Mutating an antibody Fv against a sea star cystatin domain

The target was a cystatin domain-containing protein from Valvatida, an order of sea stars, and the sequence used may represent just one domain of it.

Target sequence: MANTKGTPGGWSDPMPATPKIQGYADAVKPQVQEALGKDFAVYKAVLYIEQVVAGMNYKIKINVGGTNFIHVLLFVSLQGLVEFNQAWGGLKEDDPLEPPK

Starting Fv, heavy and light chains: VH: QVQLVQSGAEVKKPGASVKVSCKASGYSLTDYFIHWVRQAPGQRLEWMGWILAFNGVTKYSQKFQGRVTITRDTSASTAYMELSSLRSEDTAVYYCAGTSTKNYDRGGLQYWGQGTLVTVSS VL: DIQMTQSPSTLSASVGDRVTITCRASQSILGDLAWYQQKPGKAPKLLIYDVSNLHSGVPSRFSGSGSGTEFTLTISSLQPDDFATYYCQQDFLFTYTFGQGTKVEIK

Here is the predicted structure of the unmutated complex.
Amino acid sequence: MANTKGTPGGWSDPMPATPKIQGYADAVKPQVQEALGKDFAVYKAVLYIEQVVAGMNYKIKINVGGTNFIHVLLFVSLQGLVEFNQAWGGLKEDDPLEPPK
Amino acid sequence: QVQLVQSGAEVKKPGASVKVSCKASGYSLTDYFIHWVRQAPGQRLEWMGWILAFNGVTKYSQKFQGRVTITRDTSASTAYMELSSLRSEDTAVYYCAGTSTKNYDRGGLQYWGQGTLVTVSS
Amino acid sequence: DIQMTQSPSTLSASVGDRVTITCRASQSILGDLAWYQQKPGKAPKLLIYDVSNLHSGVPSRFSGSGSGTEFTLTISSLQPDDFATYYCQQDFLFTYTFGQGTKVEIK
């Protein structure tokens, strides 16, 4: 990939999820479930992209059972506040993680 | 080829301030968090704070809050750390170190300057 | 603030030994842990990031593991170049803390 996603304030390439990323996804799970109108028994982060700001924006690809995926956008402040922003449902594994518009 | 080159050793009296520079070459400073980490003789590494060079946002260690100021000059590709109200306990080697903004979660402190000895004595 | 405590503080070993260094966090962390090697008079050098990922150019005899509050650095077969001081470091909420170091000395 070209360096355009790696410029300051730009979004990263996709990376494998980590326990930290799962923890952030878990922190906003109630808001995600409310936004999508579903309760998820399976909720496993698999990939994410990040953007450095005054804090960190994360967009996370989450497996919610079988071949069903969602994306979640959240912000982590420099003080550790995890804020839900938006969720997208009804996705498949190969739906790309793209920077939000 | 990324290099962080720091200013030379300093000798200071108690109560003075010191300002150490860290010049990045090979890459734009705006691509990095620039951290400052010190090490007193025989002691652990102590993180002092960082600056996010593209927007100037800083975060400081609680221990150094109020005495440390981290700044940058993007046109000179240089970060600075100023420590005020120096005491003998501040005698240490001061390092700058860089973490790329591109892959923050996959980076530790990847690039390190050579260190700057600051000696505080009467 | 999260405290990072390493053990042992000093370790004597021979070339070829398996060496294990432990780093304990004062509260659970979610895997933002790195390991550094430092030789006298030199800046630290990154070995491992994110608990278990080797930094570019680091020999495969180095490995990291752990979760929660307890993390380890292992050198599977100690080499002459590995006599140094090792530091763990955590990043929690953009705040960085180092352990006190473990000096690995020749026996």

The site took in the target's N-terminal loop region around P8 and M15, a helix bearing P19 and K20, strands bearing Y48, E50, V52, M56 and Y58, and the loops at V53–G55 and L78–Q79. Antibody residues are labelled heavy or light and numbered sequentially along each chain; all others belong to the target. Every structure and change in binding described here was computed, not measured. The starting Fv served as the first lead.

1. The first design carried heavy F54M + heavy R106I. Heavy F54 lay against P8, G9 and V52, while heavy R106 grazed M15. The predicted consequence for complex formation was a large loss. The variant could not be placed reliably on the target. A flexible methionine may have been a poor substitute for a flat ring against proline and glycine, though either mutation could have been responsible.

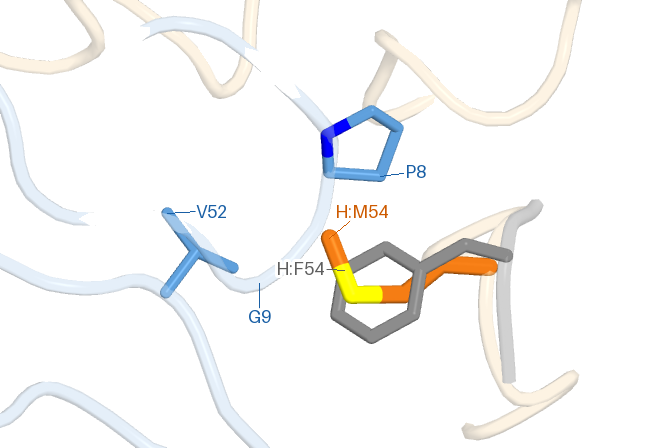
Heavy F54M beside P8, G9 and V52, with the old side chain in gray, the new one in orange and target residues in blue. Throughout, dashed lines are the polar contacts of just the one model drawn; only those that persist from model to model count as bonds in the text.

2. Heavy F33L + light L30Y altered residues that rested on V52 and on P19 and K20, respectively. The computed verdict was greatly reduced binding. No dependable complex emerged. Leucine may have covered V52 less well, or tyrosine may have crowded the helix.

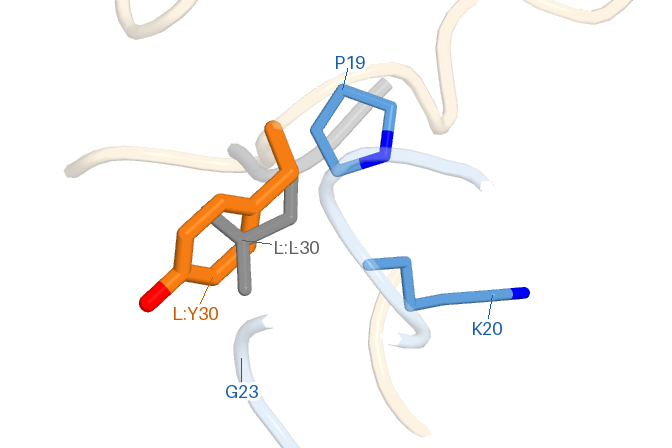
Light L30Y with P19, K20 and G23.

3. In heavy F33Y + heavy K102G, the original phenylalanine touched V52 and the lysine touched G6. The mutant was classified as strongly affinity-reducing in the prediction. Its position on the target was uncertain. Tyrosine brought a hydroxyl to a nonpolar contact and glycine could have loosened CDR-H3, but the effects were not separated.

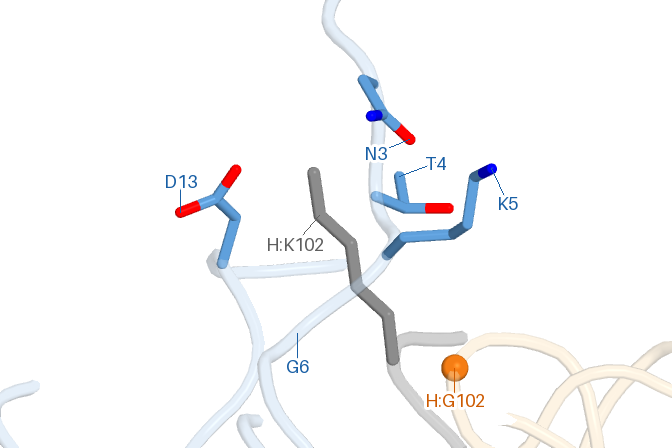
Heavy K102G near target residues N3 to G6 and D13.

4. Heavy T30Q + light L93I changed residues in contact with P8 and G80, respectively. The model estimated that the pair boosted binding. Heavy Q30 still met P8, and light I93 reached Q79 as well as G80. Broader coverage of that loop may have helped, although neither mutation was tested alone. This design became the current lead.

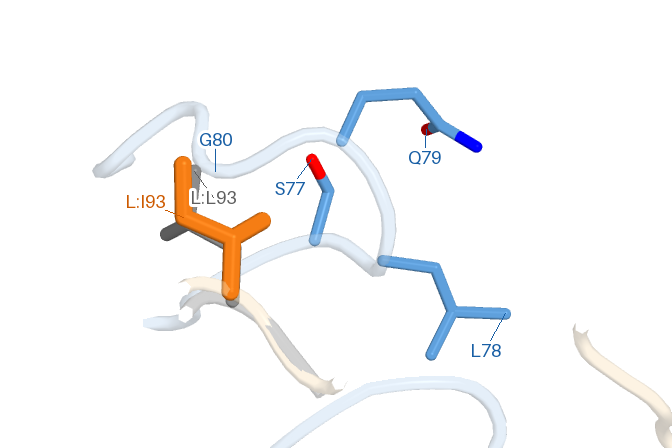
Light L93I alongside S77, L78, Q79 and G80.

5. Heavy D31E + heavy R106D replaced an aspartate that brushed P8 and an arginine that now lay against M15. Complex formation was predicted to be about the same. Heavy E31 skimmed G6, and heavy D106 kept the M15 contact despite its reversed charge. A positive charge there thus seemed dispensable, at least in this pairing. Neither mutation was kept.

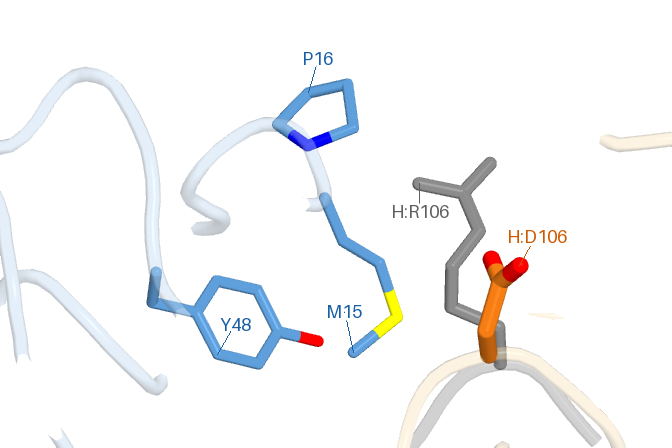
Heavy R106D with M15, P16 and Y48.

6. Light F94I was made alone, at a CDR-L3 residue nestled against G55, M56 and L78. The verdict was sharply reduced predicted binding. No trustworthy pose was found. Isoleucine is hydrophobic too, so the position probably needed the reach and flat shape of phenylalanine to span these target loops.

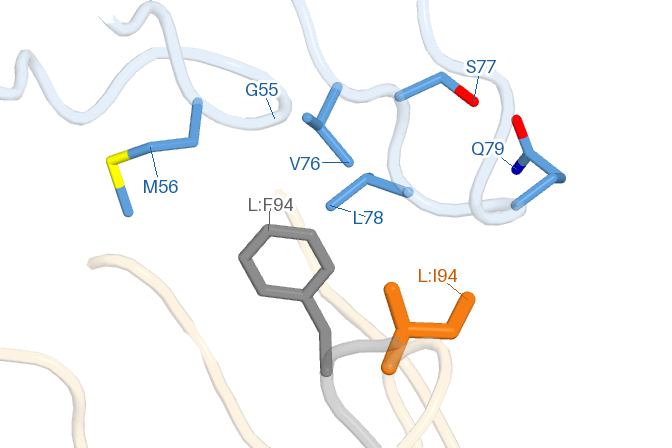
Light F94I among G55, M56 and V76 to Q79.

7. Next came heavy D105I + light D50Y. Heavy D105 formed a salt bridge with K20, a hydrogen bond to Y58 and a backbone hydrogen bond with E50, despite lying near that residue's like charge. Light D50 only grazed T18. The calculation classed the mutant as strongly affinity-reducing. It gave no credible complex. Isoleucine could supply neither the salt bridge nor the bond to Y58, making it the likelier cause, though the tyrosine may have contributed.

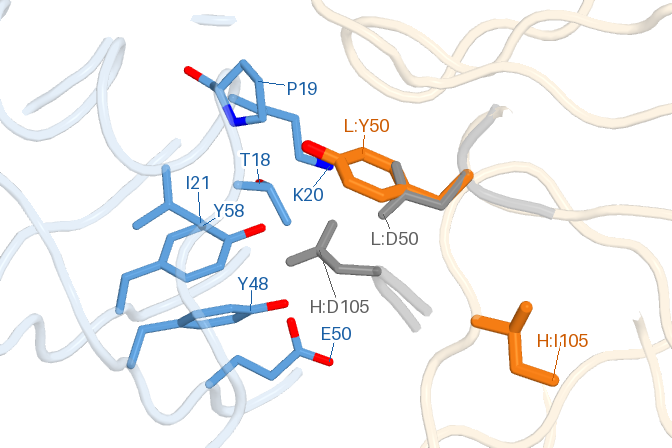
Heavy D105I + light D50Y with T18 to I21, Y48, E50 and Y58.

8. Heavy K102G + heavy D105H replaced the lysine touching G6 and the aspartate engaging K20, E50 and Y58. The model estimated that binding was greatly diminished. The antibody shifted, leaving heavy G102 in faint contact with G6 and heavy H105 with M15 and E50. Heavy Y104 lost its backbone bond to E50 and its hold on M56, and heavy R106 left M15. The aspartate may have anchored the whole loop, although added flexibility from glycine could also have unsettled it.

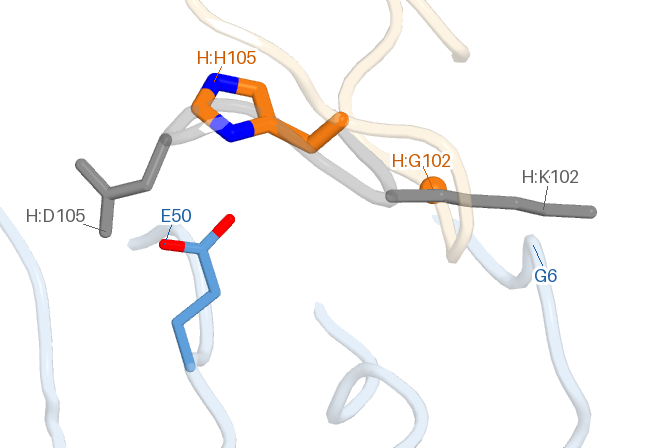
Heavy D105H + heavy K102G with G6 and E50.

9. Heavy T101V + light F94Y changed a threonine against V52 and the ring against G55, M56 and L78. The computed consequence for complex formation was a heavy loss. The pose could not be settled. Both mutations were conservative in shape, suggesting that removing a hydroxyl at heavy 101, adding one at light 94, or both, mattered.

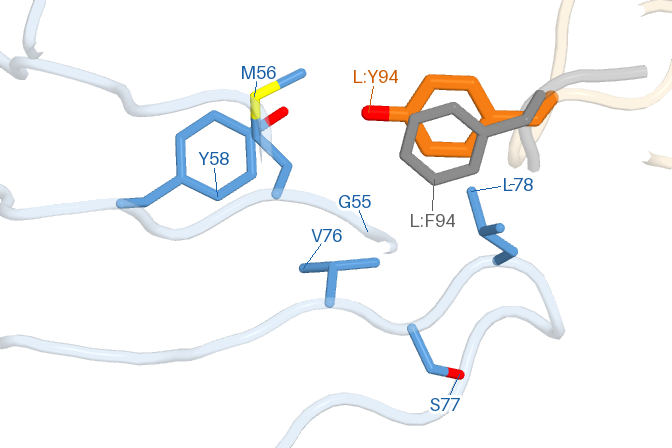
Light F94Y with G55, M56, Y58 and V76 to L78.

10. Heavy L52I exchanged a CDR-H2 leucine lying on V52 for its isomer. The modelled verdict was improved binding. Isoleucine kept that contact, and heavy K102 gained a hydrogen bond to the backbone of T7. Moving the side-chain branch may have subtly reseated the neighbouring loops. The mutation joined the current lead.

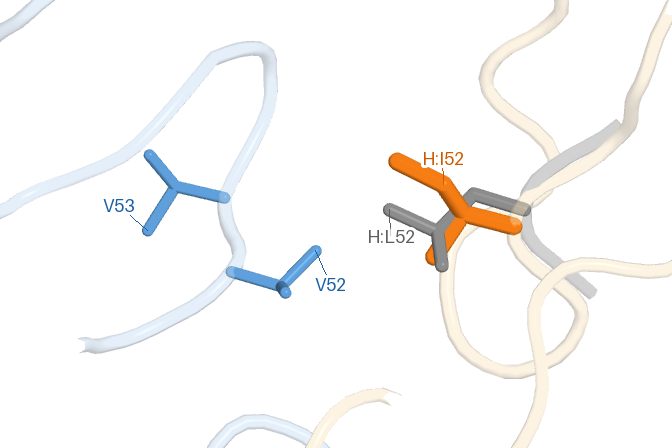
Heavy L52I next to V52 and V53.

11. Heavy N103H + heavy Q110E involved an asparagine that brushed M15 and E50 and a glutamine with no persistent target contact. The mutant was classified as affinity-enhancing in the prediction. The new residues touched the target no more than the old, but heavy N55 gained a hydrogen bond to the backbone of V53. Any effect was presumably indirect, since the local contacts did not explain it. Both mutations were carried into the current lead.

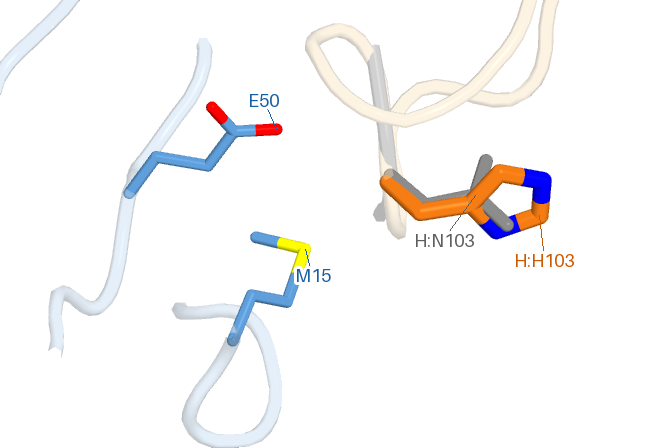
Heavy N103H near M15 and E50.

12. Heavy K59L replaced a lysine hydrogen-bonded to the backbone of L78. The model estimated that binding hardly changed. Leucine made no lasting contact, and the bond from heavy N55 to V53 also disappeared. These bonds may have been worth little because water could replace them. The current lead kept its lysine.

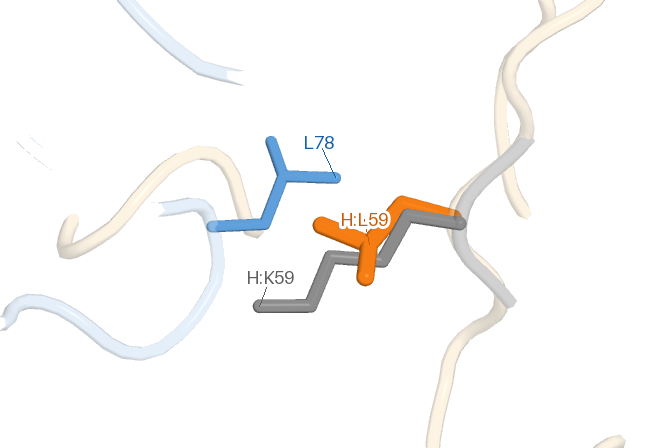
Heavy K59L beside L78.

13. In heavy Y104L + light F94L, both original rings touched M56. The tyrosine also bonded to E50 through its backbone, and the phenylalanine met G55 and L78. A large loss in complex formation was predicted. No reliable arrangement was obtained. This agreed with a need for phenylalanine at light 94, but left the separate importance of heavy Y104 unknown.

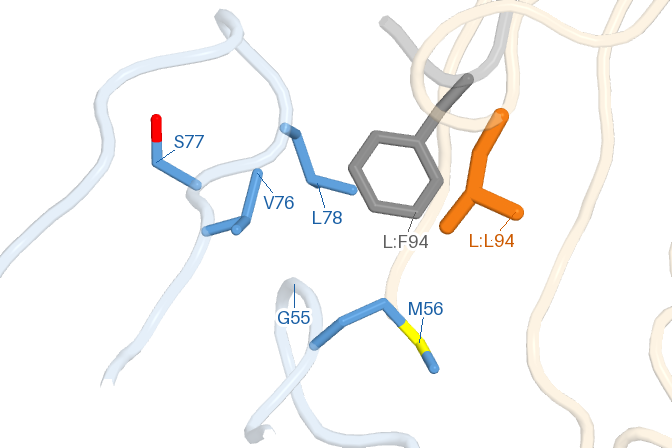
Light F94L with G55, M56 and V76 to L78.

14. Heavy F54A + heavy R106F changed the ring on P8, G9 and V52 and the arginine now touching M15 and P16. The computed verdict was much weaker binding. Alanine made no stable contact, and heavy F106 retained only M15. Heavy Q30 also left P8, and the hydrogen bonds from heavy N55 to V53 and heavy D105 to E50 vanished. Loss of the heavy 54 ring was a plausible cause, but as in design 1 it coincided with a hydrophobic residue at heavy 106.

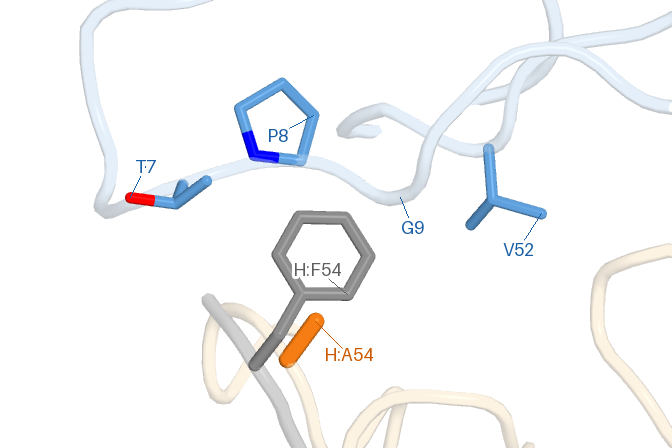
Heavy F54A with T7, P8, G9 and V52.

15. Heavy T101I + light L30F enlarged residues resting on V52 and on P19 and K20, respectively. The mutant fell into the strongly affinity-reducing class by prediction. Yet both kept their contacts, heavy I101 added P8, and light F92 reached K20. The contacts did not explain the loss, although the result echoed the earlier designs with a nonpolar heavy 101 or an aromatic light 30.

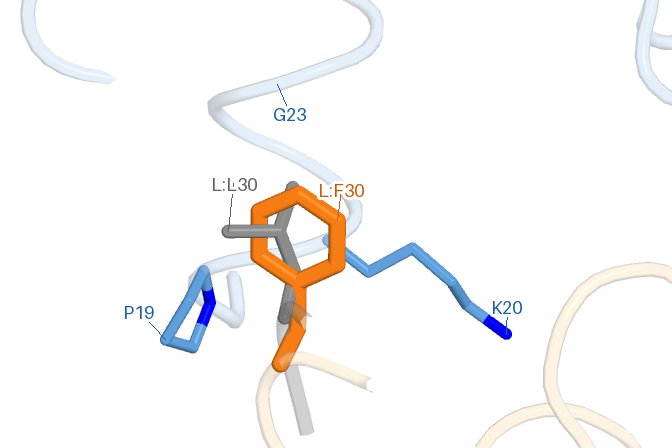
Light L30F with P19, K20 and G23.

16. Heavy H103R replaced the histidine that lightly touched M15 and E50. The model estimated that it diminished binding. Arginine made the same faint contacts and formed no salt bridge with E50. Heavy K102 and heavy R106 gained hydrogen bonds to the backbones of T4 and P16, respectively, so the contacts offered no clear reason for the decline. The histidine was retained.

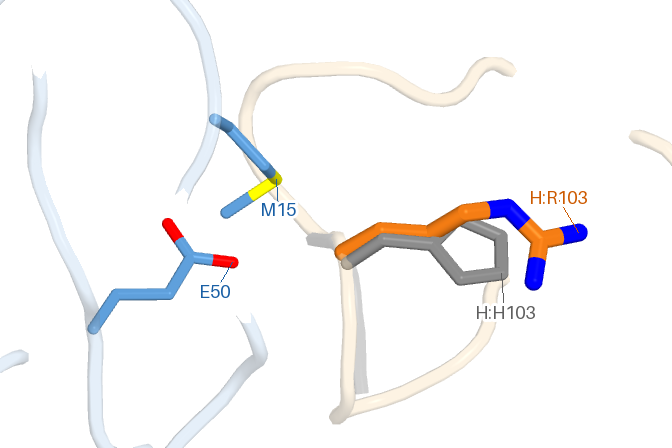
Heavy H103R near M15 and E50.

The best overall was design 11, combining heavy T30Q + L52I + N103H + Q110E with light L93I. It was predicted to bind far better than the starting Fv, with a confidently modelled interface.

Final sequences: VH: QVQLVQSGAEVKKPGASVKVSCKASGYSLQDYFIHWVRQAPGQRLEWMGWIIAFNGVTKYSQKFQGRVTITRDTSASTAYMELSSLRSEDTAVYYCAGTSTKHYDRGGLEYWGQGTLVTVSS VL: DIQMTQSPSTLSASVGDRVTITCRASQSILGDLAWYQQKPGKAPKLLIYDVSNLHSGVPSRFSGSGSGTEFTLTISSLQPDDFATYYCQQDFIFTYTFGQGTKVEIK

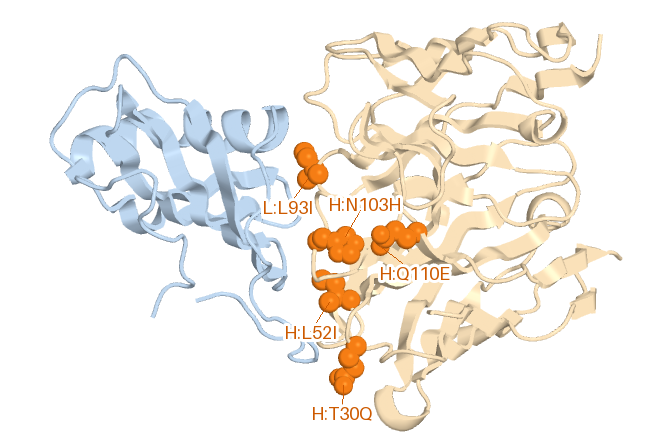
The final complex, with the target in pale blue, the antibody in pale orange and the mutated side chains as orange spheres.

For this target, the predictions favored nonpolar cover over V52 and the nearby loops, together with polar contacts around K20 and Y58. The clearest preference was for phenylalanine at light 94, against G55, M56 and L78. Isoleucine was preferred to leucine at heavy 52, against V52. Paired mutations gave less direct support for phenylalanines at heavy 33 and 54, tyrosine at heavy 104, lysine at heavy 102, and an aspartate at heavy 105 to engage K20 and Y58. Light D32 supplied another salt bridge to K20 but was never varied.

The favored changes were modest: glutamine at heavy 30 with isoleucine at light 93, and histidine at heavy 103 with glutamate at heavy 110. Heavy 59 tolerated leucine, and heavy 31 and 106 jointly accepted acidic replacements. The predictions argued against arginine at heavy 103 and, with the uncertainty of paired mutations, against aromatics at light 30 and hydrophobic replacements at heavy 101 or 106. Extra contacts alone did not ensure better predicted binding.